Scientist: The target is a DUF306 domain-containing protein from Hyphomicrobiales, and its partner is an 83-residue minibinder.

Target sequence: MIRRLGYAVILAAMAAPMLMPSDALAQRRQQMPSREELGTSQSAPIQQQEKNFPLGASWTAVSLNGKPIADRRATLQVDGNLRGTGFGGCNTFSAAAYPLRAQGFAVGPLALTKRTCDKGLSEFERSFLTALRATQKWDLVEGKLVLRGGAGELRFDRAL

Starting binder sequence: QPTEILIRSAKLKNGKYVVVLLNKDTGDLQINIFPASEEGRKEALEFFRRFYDNQPPPGYRVKLFSSKKDIELFEKIIKKLNQ

Predicted structure:
Amino acid sequence: MIRRLGYAVILAAMAAPMLMPSDALAQRRQQMPSREELGTSQSAPIQQQEKNFPLGASWTAVSLNGKPIADRRATLQVDGNLRGTGFGGCNTFSAAAYPLRAQGFAVGPLALTKRTCDKGLSEFERSFLTALRATQKWDLVEGKLVLRGGAGELRFDRAL
Amino acid sequence: QPTEILIRSAKLKNGKYVVVLLNKDTGDLQINIFPASEEGRKEALEFFRRFYDNQPPPGYRVKLFSSKKDIELFEKIIKKLNQ
Repeated sequence: MIRRLGYAVILAAMAAPMLMPSDALAQRRQQMPSREELGTSQSAPIQQQEKNFPLGASWTAVSLNGKPIADRRATLQVDGNLRGTGFGGCNTFSAAAYPLRAQGFAVGPLALTKRTCDKGLSEFERSFLTALRATQKWDLVEGKLVLRGGAGELRFDRAL
Repeated sequence: QPTEILIRSAKLKNGKYVVVLLNKDTGDLQINIFPASEEGRKEALEFFRRFYDNQPPPGYRVKLFSSKKDIELFEKIIKKLNQ
């Protein structure tokens, strides 16, 4: 009886590709029933087009939960590798950050530098990053980026 | 031609969970690490599903690490994370 060290091995392969569902389920989504009940061919007015997220742009936060951000700097950039980076007031941060269909937005685990700042700055940074981490939707309103989610709303001006 | 993003997850030897993203066009590698706990497992699953089930903006396509070459690359990454 040997209790051997494993290694990834196990996991990966087989038994539990379980972290994720199989591809078969994903494929079923592609087969749309062709039958939109009763679609007659009519020239519908143009549907409201989803906005395009401006990858590569740099953003400076100007409000958090409706309160103007003054005397502090917090920033965000989302690049073409779908990586979010920026400054939270005390530390720089990075995470996966990516727009989704229906103007959804998701942010993965944050990695931060390890600077220590005063209590006020640290508390601001925590609030900013909490709101960012919890983002579910994005919008562009008059050139401003708006991120909304379960921990609040962030508004950004385009930098430069 | 859409930019291809490969995704795959694993559990590391230290119990943490990882979701790896690779931009096949640029080679950029993102390694997202989640705590070694039930909450970490759930977070990793939700992160994977949101990314994989909700496609990125136009011009991107998300696929699994599934070809032999891509799986070999994924395994090298995991081996390095387990050192």

Where does the binder sit?

Colleague: Across the target's strands and adjoining loops, covering polar Asn81 and Arg83 and a largely hydrophobic surface that includes Leu82, Tyr98 and Pro109. None of these binders has been made or tested, so all structures and outcomes are predictions.

Scientist: Take each binder mutant against the best design so far. Does p.Pro57Gln help or hurt?

Colleague: It's predicted to help greatly, and it carries forward. In this binder loop, proline only rests against target Pro99. Glutamine also reaches target Asn52 and Phe53, hydrogen-bonds to the Phe53 backbone, and pairs its own backbone with that of Pro99. Proline lacks a backbone NH to donate, which probably explains part of the difference.

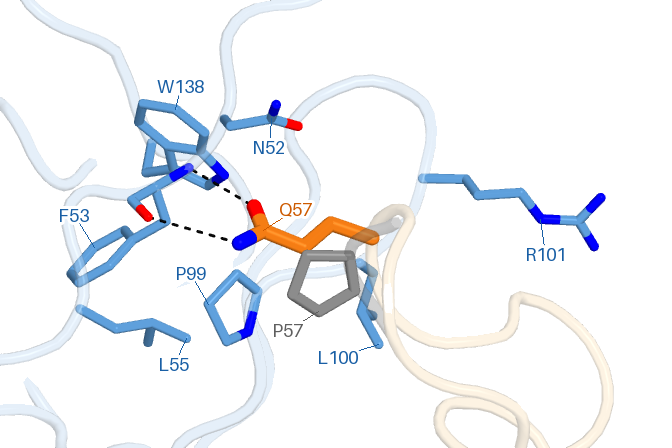
The p.Pro57Gln site, with the old side chain gray, the new one orange, and target residues including Asn52, Phe53 and Pro99 blue. Here and below, any dashes link polar atoms that lie close in one sampled model; the text follows the consensus of the predictions, so the two can differ.

Scientist: What's the binding outcome of p.Phe51Asn with p.Tyr60Phe?

Colleague: A large predicted reduction, so neither stays. In the binder's first helix, Asn51 keeps target Tyr98 but loses Ala96 and Ala106. On its fourth strand, Phe60 still meets target Leu55 and Leu82 but has no hydroxyl to bond with the Gly80 backbone. Either loss could be responsible.

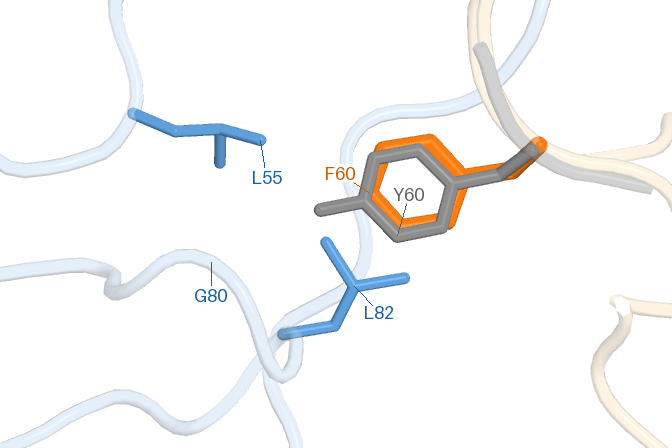
The p.Tyr60Phe site with target Leu55, Gly80 and Leu82.

Scientist: Assume p.Phe34Leu and p.Gln57Pro are introduced. Is binding predicted to drop?

Colleague: Yes, it's predicted to drop sharply, and both are discarded. Leu34, on the binder's third strand, touches target Pro109 as phenylalanine does. Restoring proline undoes the loop's hydrogen bonds to target Phe53 and Pro99, making it the likelier cause.

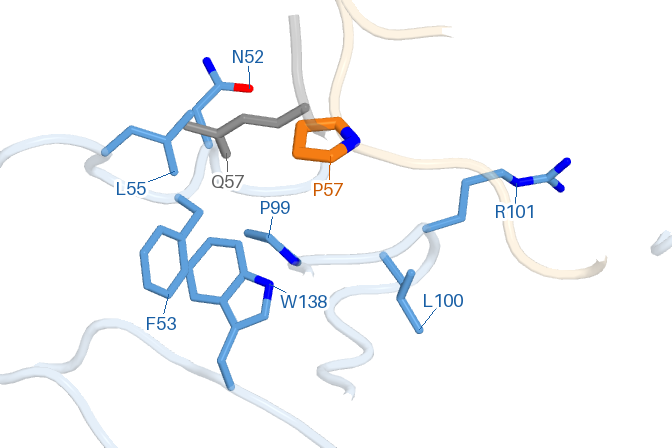
The p.Gln57Pro site with target Asn52, Phe53 and Pro99.

Scientist: Tell me whether p.Asn54Glu with p.Lys79Arg affects binding.

Colleague: It doesn't appear to in the predictions, so the pair is left out. Binder position 54, in the first helix, trades a backbone hydrogen bond with target Arg101 for contact with Leu100. Binder position 79, in the second helix, has no lasting contact either way.

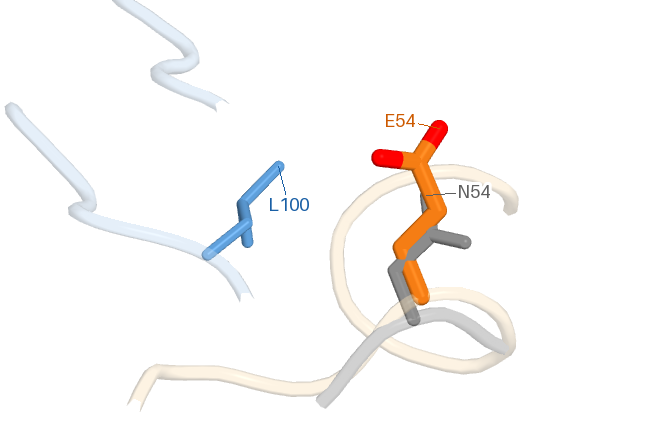
The p.Asn54Glu site with target Leu100.

Scientist: Do p.Gln57Tyr and p.Tyr60Asn help or hurt?

Colleague: They're predicted to hurt badly, and neither stays. Binder Tyr57 keeps the backbone bond to target Pro99 but leaves Asn52 and Phe53 for Glu50, Leu100 and Arg101. Binder Asn60 bonds to target Tyr98, abandoning Leu55, Gly80 and Leu82. A short amide is probably a poor substitute for a ring against those leucines, though the two effects can't be separated.

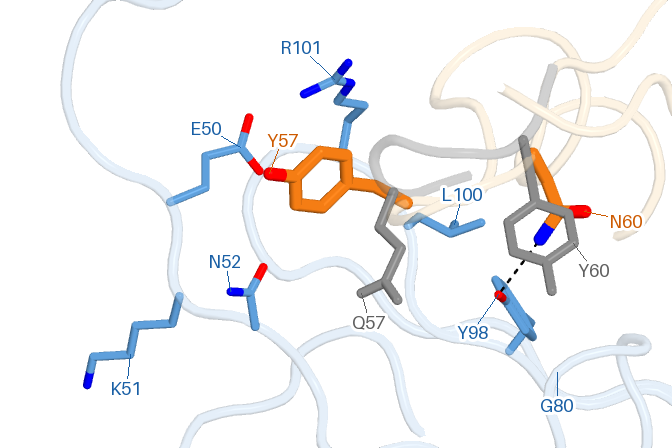
The p.Gln57Tyr and p.Tyr60Asn sites with target Glu50, Tyr98, Leu100 and Arg101.

Scientist: What's the outcome of p.Phe34Tyr alone?

Colleague: A reduction in predicted binding, so phenylalanine remains. Both rings lie against target Pro109, so that contact doesn't explain it. The binder shifts, however, and its Phe51 loses target Ala96 and Ala106 while its Pro56 loses target Tyr98, which may account for the cost.

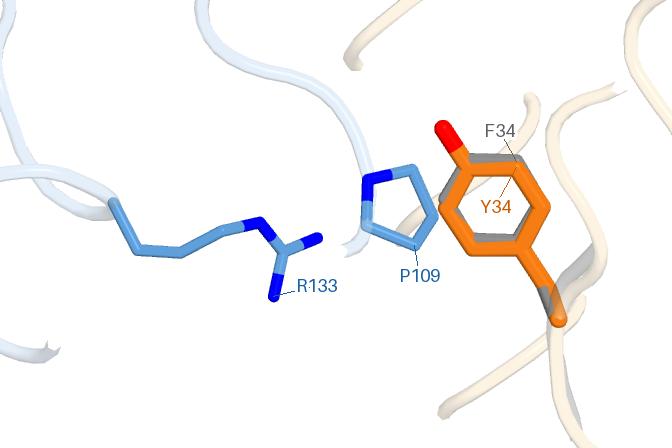
The p.Phe34Tyr site with target Pro109 and Arg133.

Scientist: Suppose p.Leu21Val and p.Thr26Ser go in. Does binding drop?

Colleague: Yes, it's predicted to fall steeply, and the pair is set aside. On the binder's second strand, Val21 loses leucine's contact with target Tyr98, and binder loop residue 26 loses its hydrogen bond to target Asn81. Valine may be too short, but the whole binder sits differently, which makes blame hard to assign.

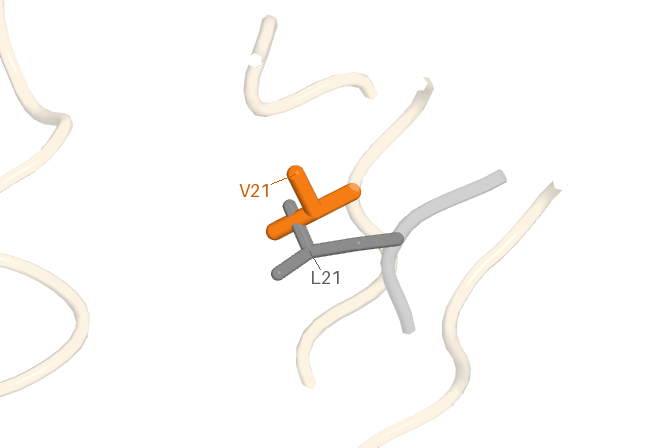
The p.Leu21Val site, with no target residue near enough to draw.

Scientist: Tell me whether p.Gln57Phe with p.Lys68Ile changes binding.

Colleague: It seems to: predicted binding weakens greatly, so neither is kept. Binder Phe57 touches target Leu55 and retains the Pro99 backbone bond, but its ring can't replace glutamine's hydrogen bond to target Phe53. That is the likelier cause, since binder position 68, in the second helix, has no steady contact before or after.

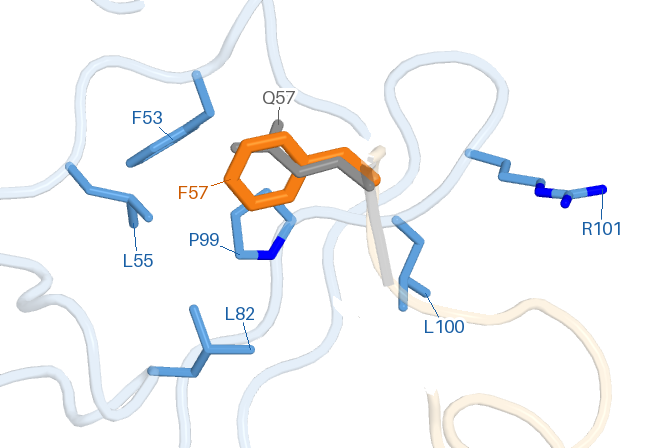
The p.Gln57Phe site with target Phe53, Leu55 and Pro99.

Scientist: Does pairing p.Thr26Ser with p.Asn54Glu help or hurt?

Colleague: It's predicted to help, and both carry forward. Here serine's hydroxyl preserves threonine's bond to target Asn81, while binder Glu54 again exchanges the bond to target Arg101 for packing against Leu100. Those contacts don't clearly explain the gain, and neither mutation earns the credit alone.

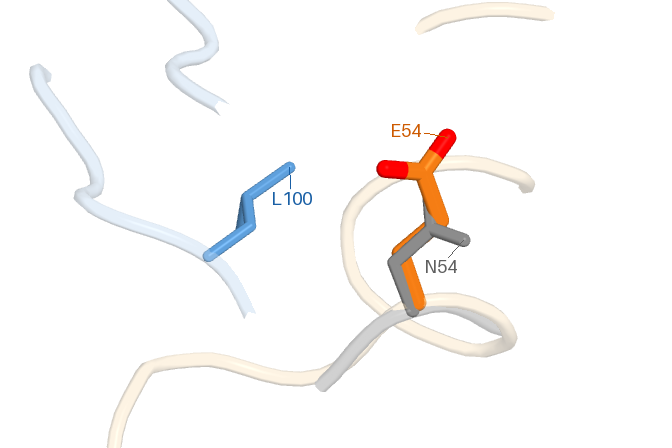
The p.Asn54Glu site beside target Leu100.

Scientist: What's the binding outcome of p.Asn32Arg with p.Gln55His?

Colleague: A large predicted reduction, so both are dropped. On the binder's third strand, residue 32 leaves target Pro109 and bonds to Ser94 and the Ala95 backbone, but brings its positive charge close to target Arg83. Repulsion may outweigh the new bonds. In the binder's loop, His55 keeps the backbone bond to target Arg101 and adds packing there.

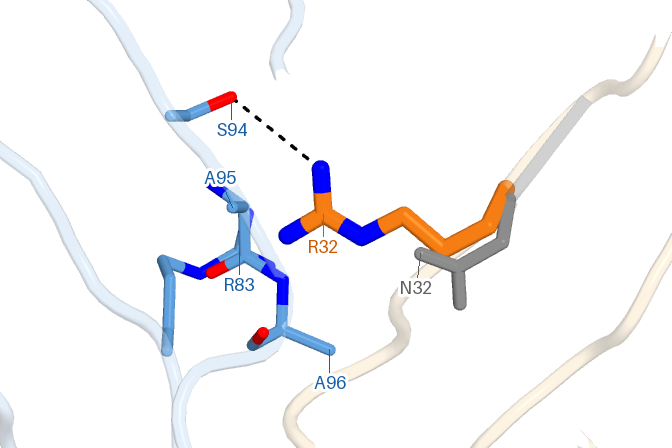
The p.Asn32Arg site with target Arg83, Ser94 and Ala95.

Scientist: Assume p.Phe48His and p.Phe51Val are introduced. Is binding predicted to drop?

Colleague: No, it's predicted to rise, and both join the best design so far. In the binder's first helix, His48 grazes target Ser22, where phenylalanine has no stable contact. Binder Val51 keeps target Tyr98 but releases Ala106. As the binder shifts, its Phe47 gains target Ala106 and Val107, and its Pro56 gains target Leu82. A smaller hydrophobic residue may let its neighbors settle closer, though histidine could contribute too.

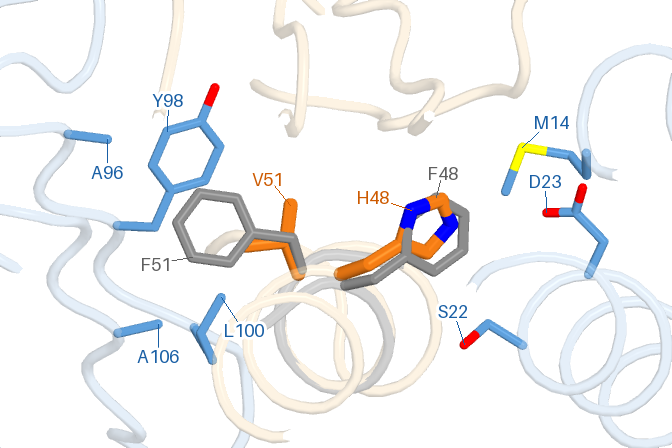
The p.Phe48His and p.Phe51Val sites with target Ser22, Tyr98 and Ala106.

Scientist: Tell me whether p.Leu45Glu with p.Val51Ile affects binding.

Colleague: Not appreciably in the predictions, so neither is adopted. In the same helix, binder residue 45 moves from target Met18 to Leu11. Isoleucine, branched and hydrophobic like valine, maintains the contact with target Tyr98.

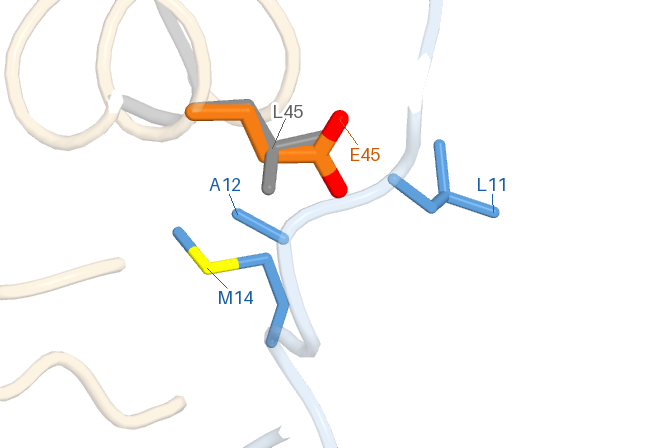
The p.Leu45Glu site with target Leu11, Ala12 and Met14.

Scientist: Do p.Ser9Tyr and p.Glu43Tyr help or hurt?

Colleague: Neither, as modelled, and they're left out. On the binder's first strand, residue 9 loses faint contacts with target Met18 and Leu19. In its first helix, residue 43 goes from brushing target Arg133 to packing against it and bonding to the Val107 and Gly108 backbones. Extra hydrogen bonds need not bring a net gain.

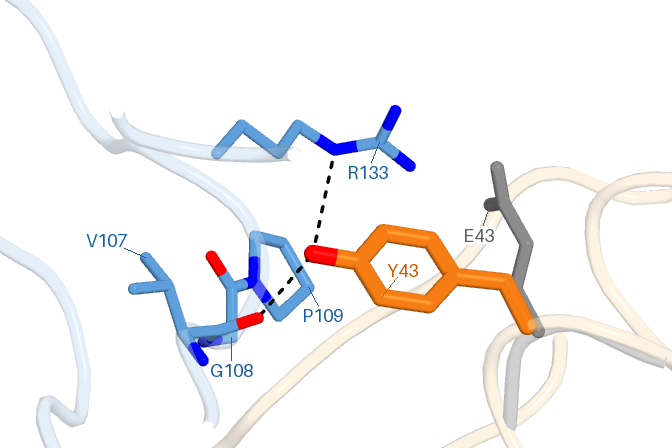
The p.Glu43Tyr site with target Val107, Gly108 and Arg133.

Scientist: What comes of p.Arg8Gly with p.Ser66Glu?

Colleague: No meaningful shift in predicted binding, so neither stays. Binder residue 8, on the first strand, swaps glancing contacts with target Ala12 and Ala13 for one with Ile10. Binder loop residue 66 has no steady partner in either form.

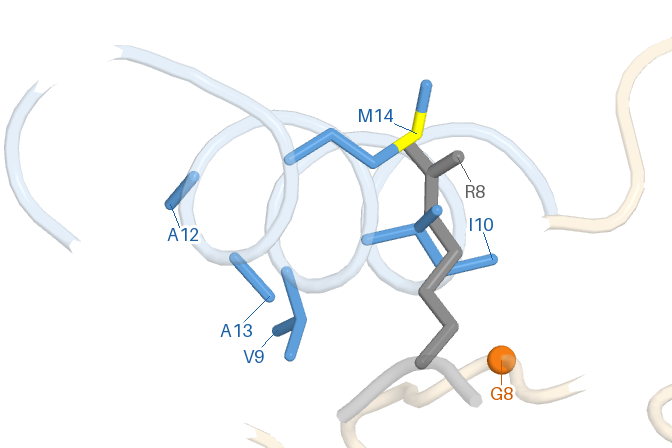
The p.Arg8Gly site with target Ile10, Ala12 and Ala13.

Scientist: Suppose p.Asp53Glu goes in. Does binding drop?

Colleague: No, it's predicted to stay level, and aspartate remains. This position in the binder's first helix keeps its negative charge, and neither side chain consistently engages the target.

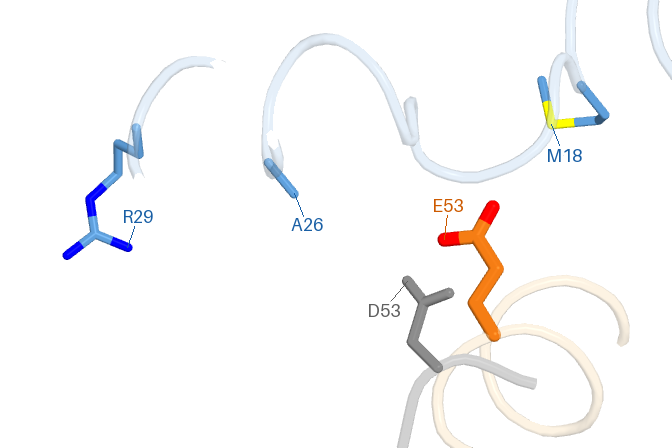
The p.Asp53Glu site with target Met18, Ala26 and Arg29.

Scientist: Tell me whether p.Arg50Gln affects binding.

Colleague: It isn't predicted to, so arginine stays. From the binder's first helix, arginine lies against target Leu100 and bonds to the Phe105 and Gln136 backbones, whereas glutamine meets target Ala106. Binder Gln30 gains a bond to the target's Leu82 backbone, perhaps compensating.

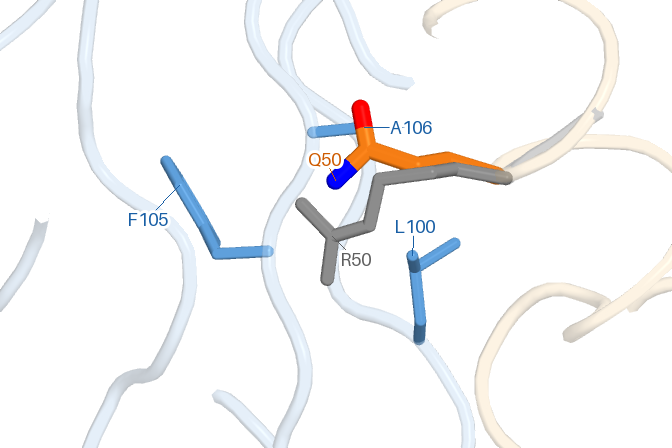
The p.Arg50Gln site with target Leu100, Phe105 and Ala106.

Scientist: Does p.Phe34Tyr with p.Leu64Ala help or hurt?

Colleague: Neither, by prediction, and the pair isn't kept. Binder residue 34 still meets target Pro109, and residue 64, on the binder's fourth strand, has no lasting contact either way. Gains elsewhere, with target Leu82 and Ala96, may offset tyrosine's earlier cost, but both the surrounding sequence and the accompanying mutation differ here.

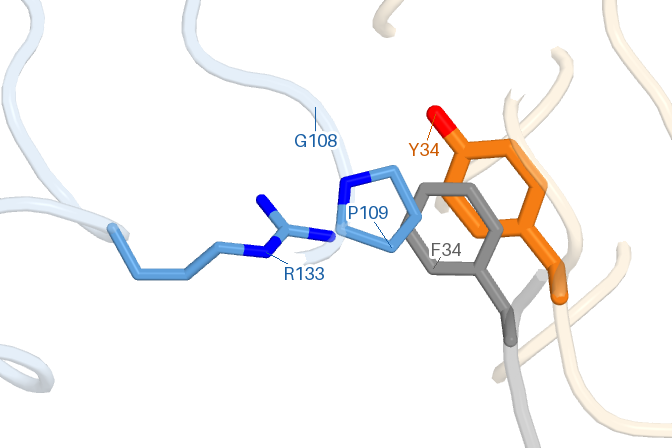
The p.Phe34Tyr site with target Gly108, Pro109 and Arg133.

Scientist: What's the binding outcome of p.Ser66Thr?

Colleague: No meaningful predicted shift, so serine remains. Threonine adds a methyl group to a binder loop position where neither residue holds on to the target.

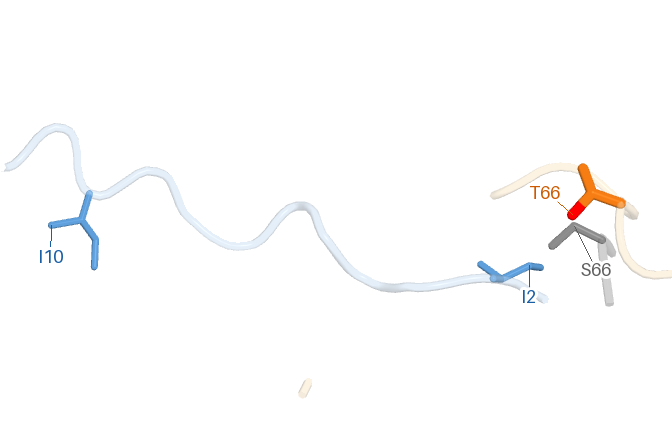
The p.Ser66Thr site with target Ile2 and Ile10.

Scientist: Which design ranks best overall?

Colleague: The one carrying p.Thr26Ser, p.Phe48His, p.Phe51Val, p.Asn54Glu and p.Pro57Gln. Its predicted binding is far better than the starting design's, and its interface is modelled with confidence.

Its sequence: QPTEILIRSAKLKNGKYVVVLLNKDSGDLQINIFPASEEGRKEALEFHRRVYDEQPQPGYRVKLFSSKKDIELFEKIIKKLNQ

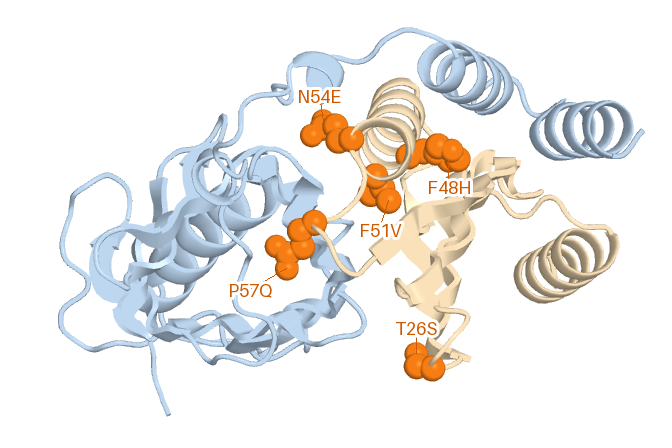
The whole complex, with the target pale blue, the binder pale orange, and side chains that differ from the start as orange spheres.

Scientist: So what does this target want from a binder?

Colleague: Most clearly, the predictions favor glutamine at binder position 57, bonding to the backbones of target Phe53 and Pro99. Paired mutations suggest, less firmly, that the binder should keep Tyr60 against target Leu55, Gly80 and Leu82, and meet target Tyr98 with its Leu21 and a hydrophobic residue such as valine or isoleucine at 51.

The best design also offers a small hydroxyl side chain at 26 to target Asn81, an aspartate at 28 for a salt bridge with target Arg83, and a glutamate at 54 alongside target Leu100. Its phenylalanines at 34 and 47 cover the target from Ala106 to Pro109. Binder positions 28 and 47 are never varied, so their value is inferred from contacts alone.

On the binder, the predictions favor avoiding proline at 57 and treating tyrosine at 34 cautiously. With the uncertainty that paired mutations carry, they also argue against aromatic rings at 57, asparagine at 51 or 60, a shorter side chain at 21, and a positive charge at 32 beside target Arg83.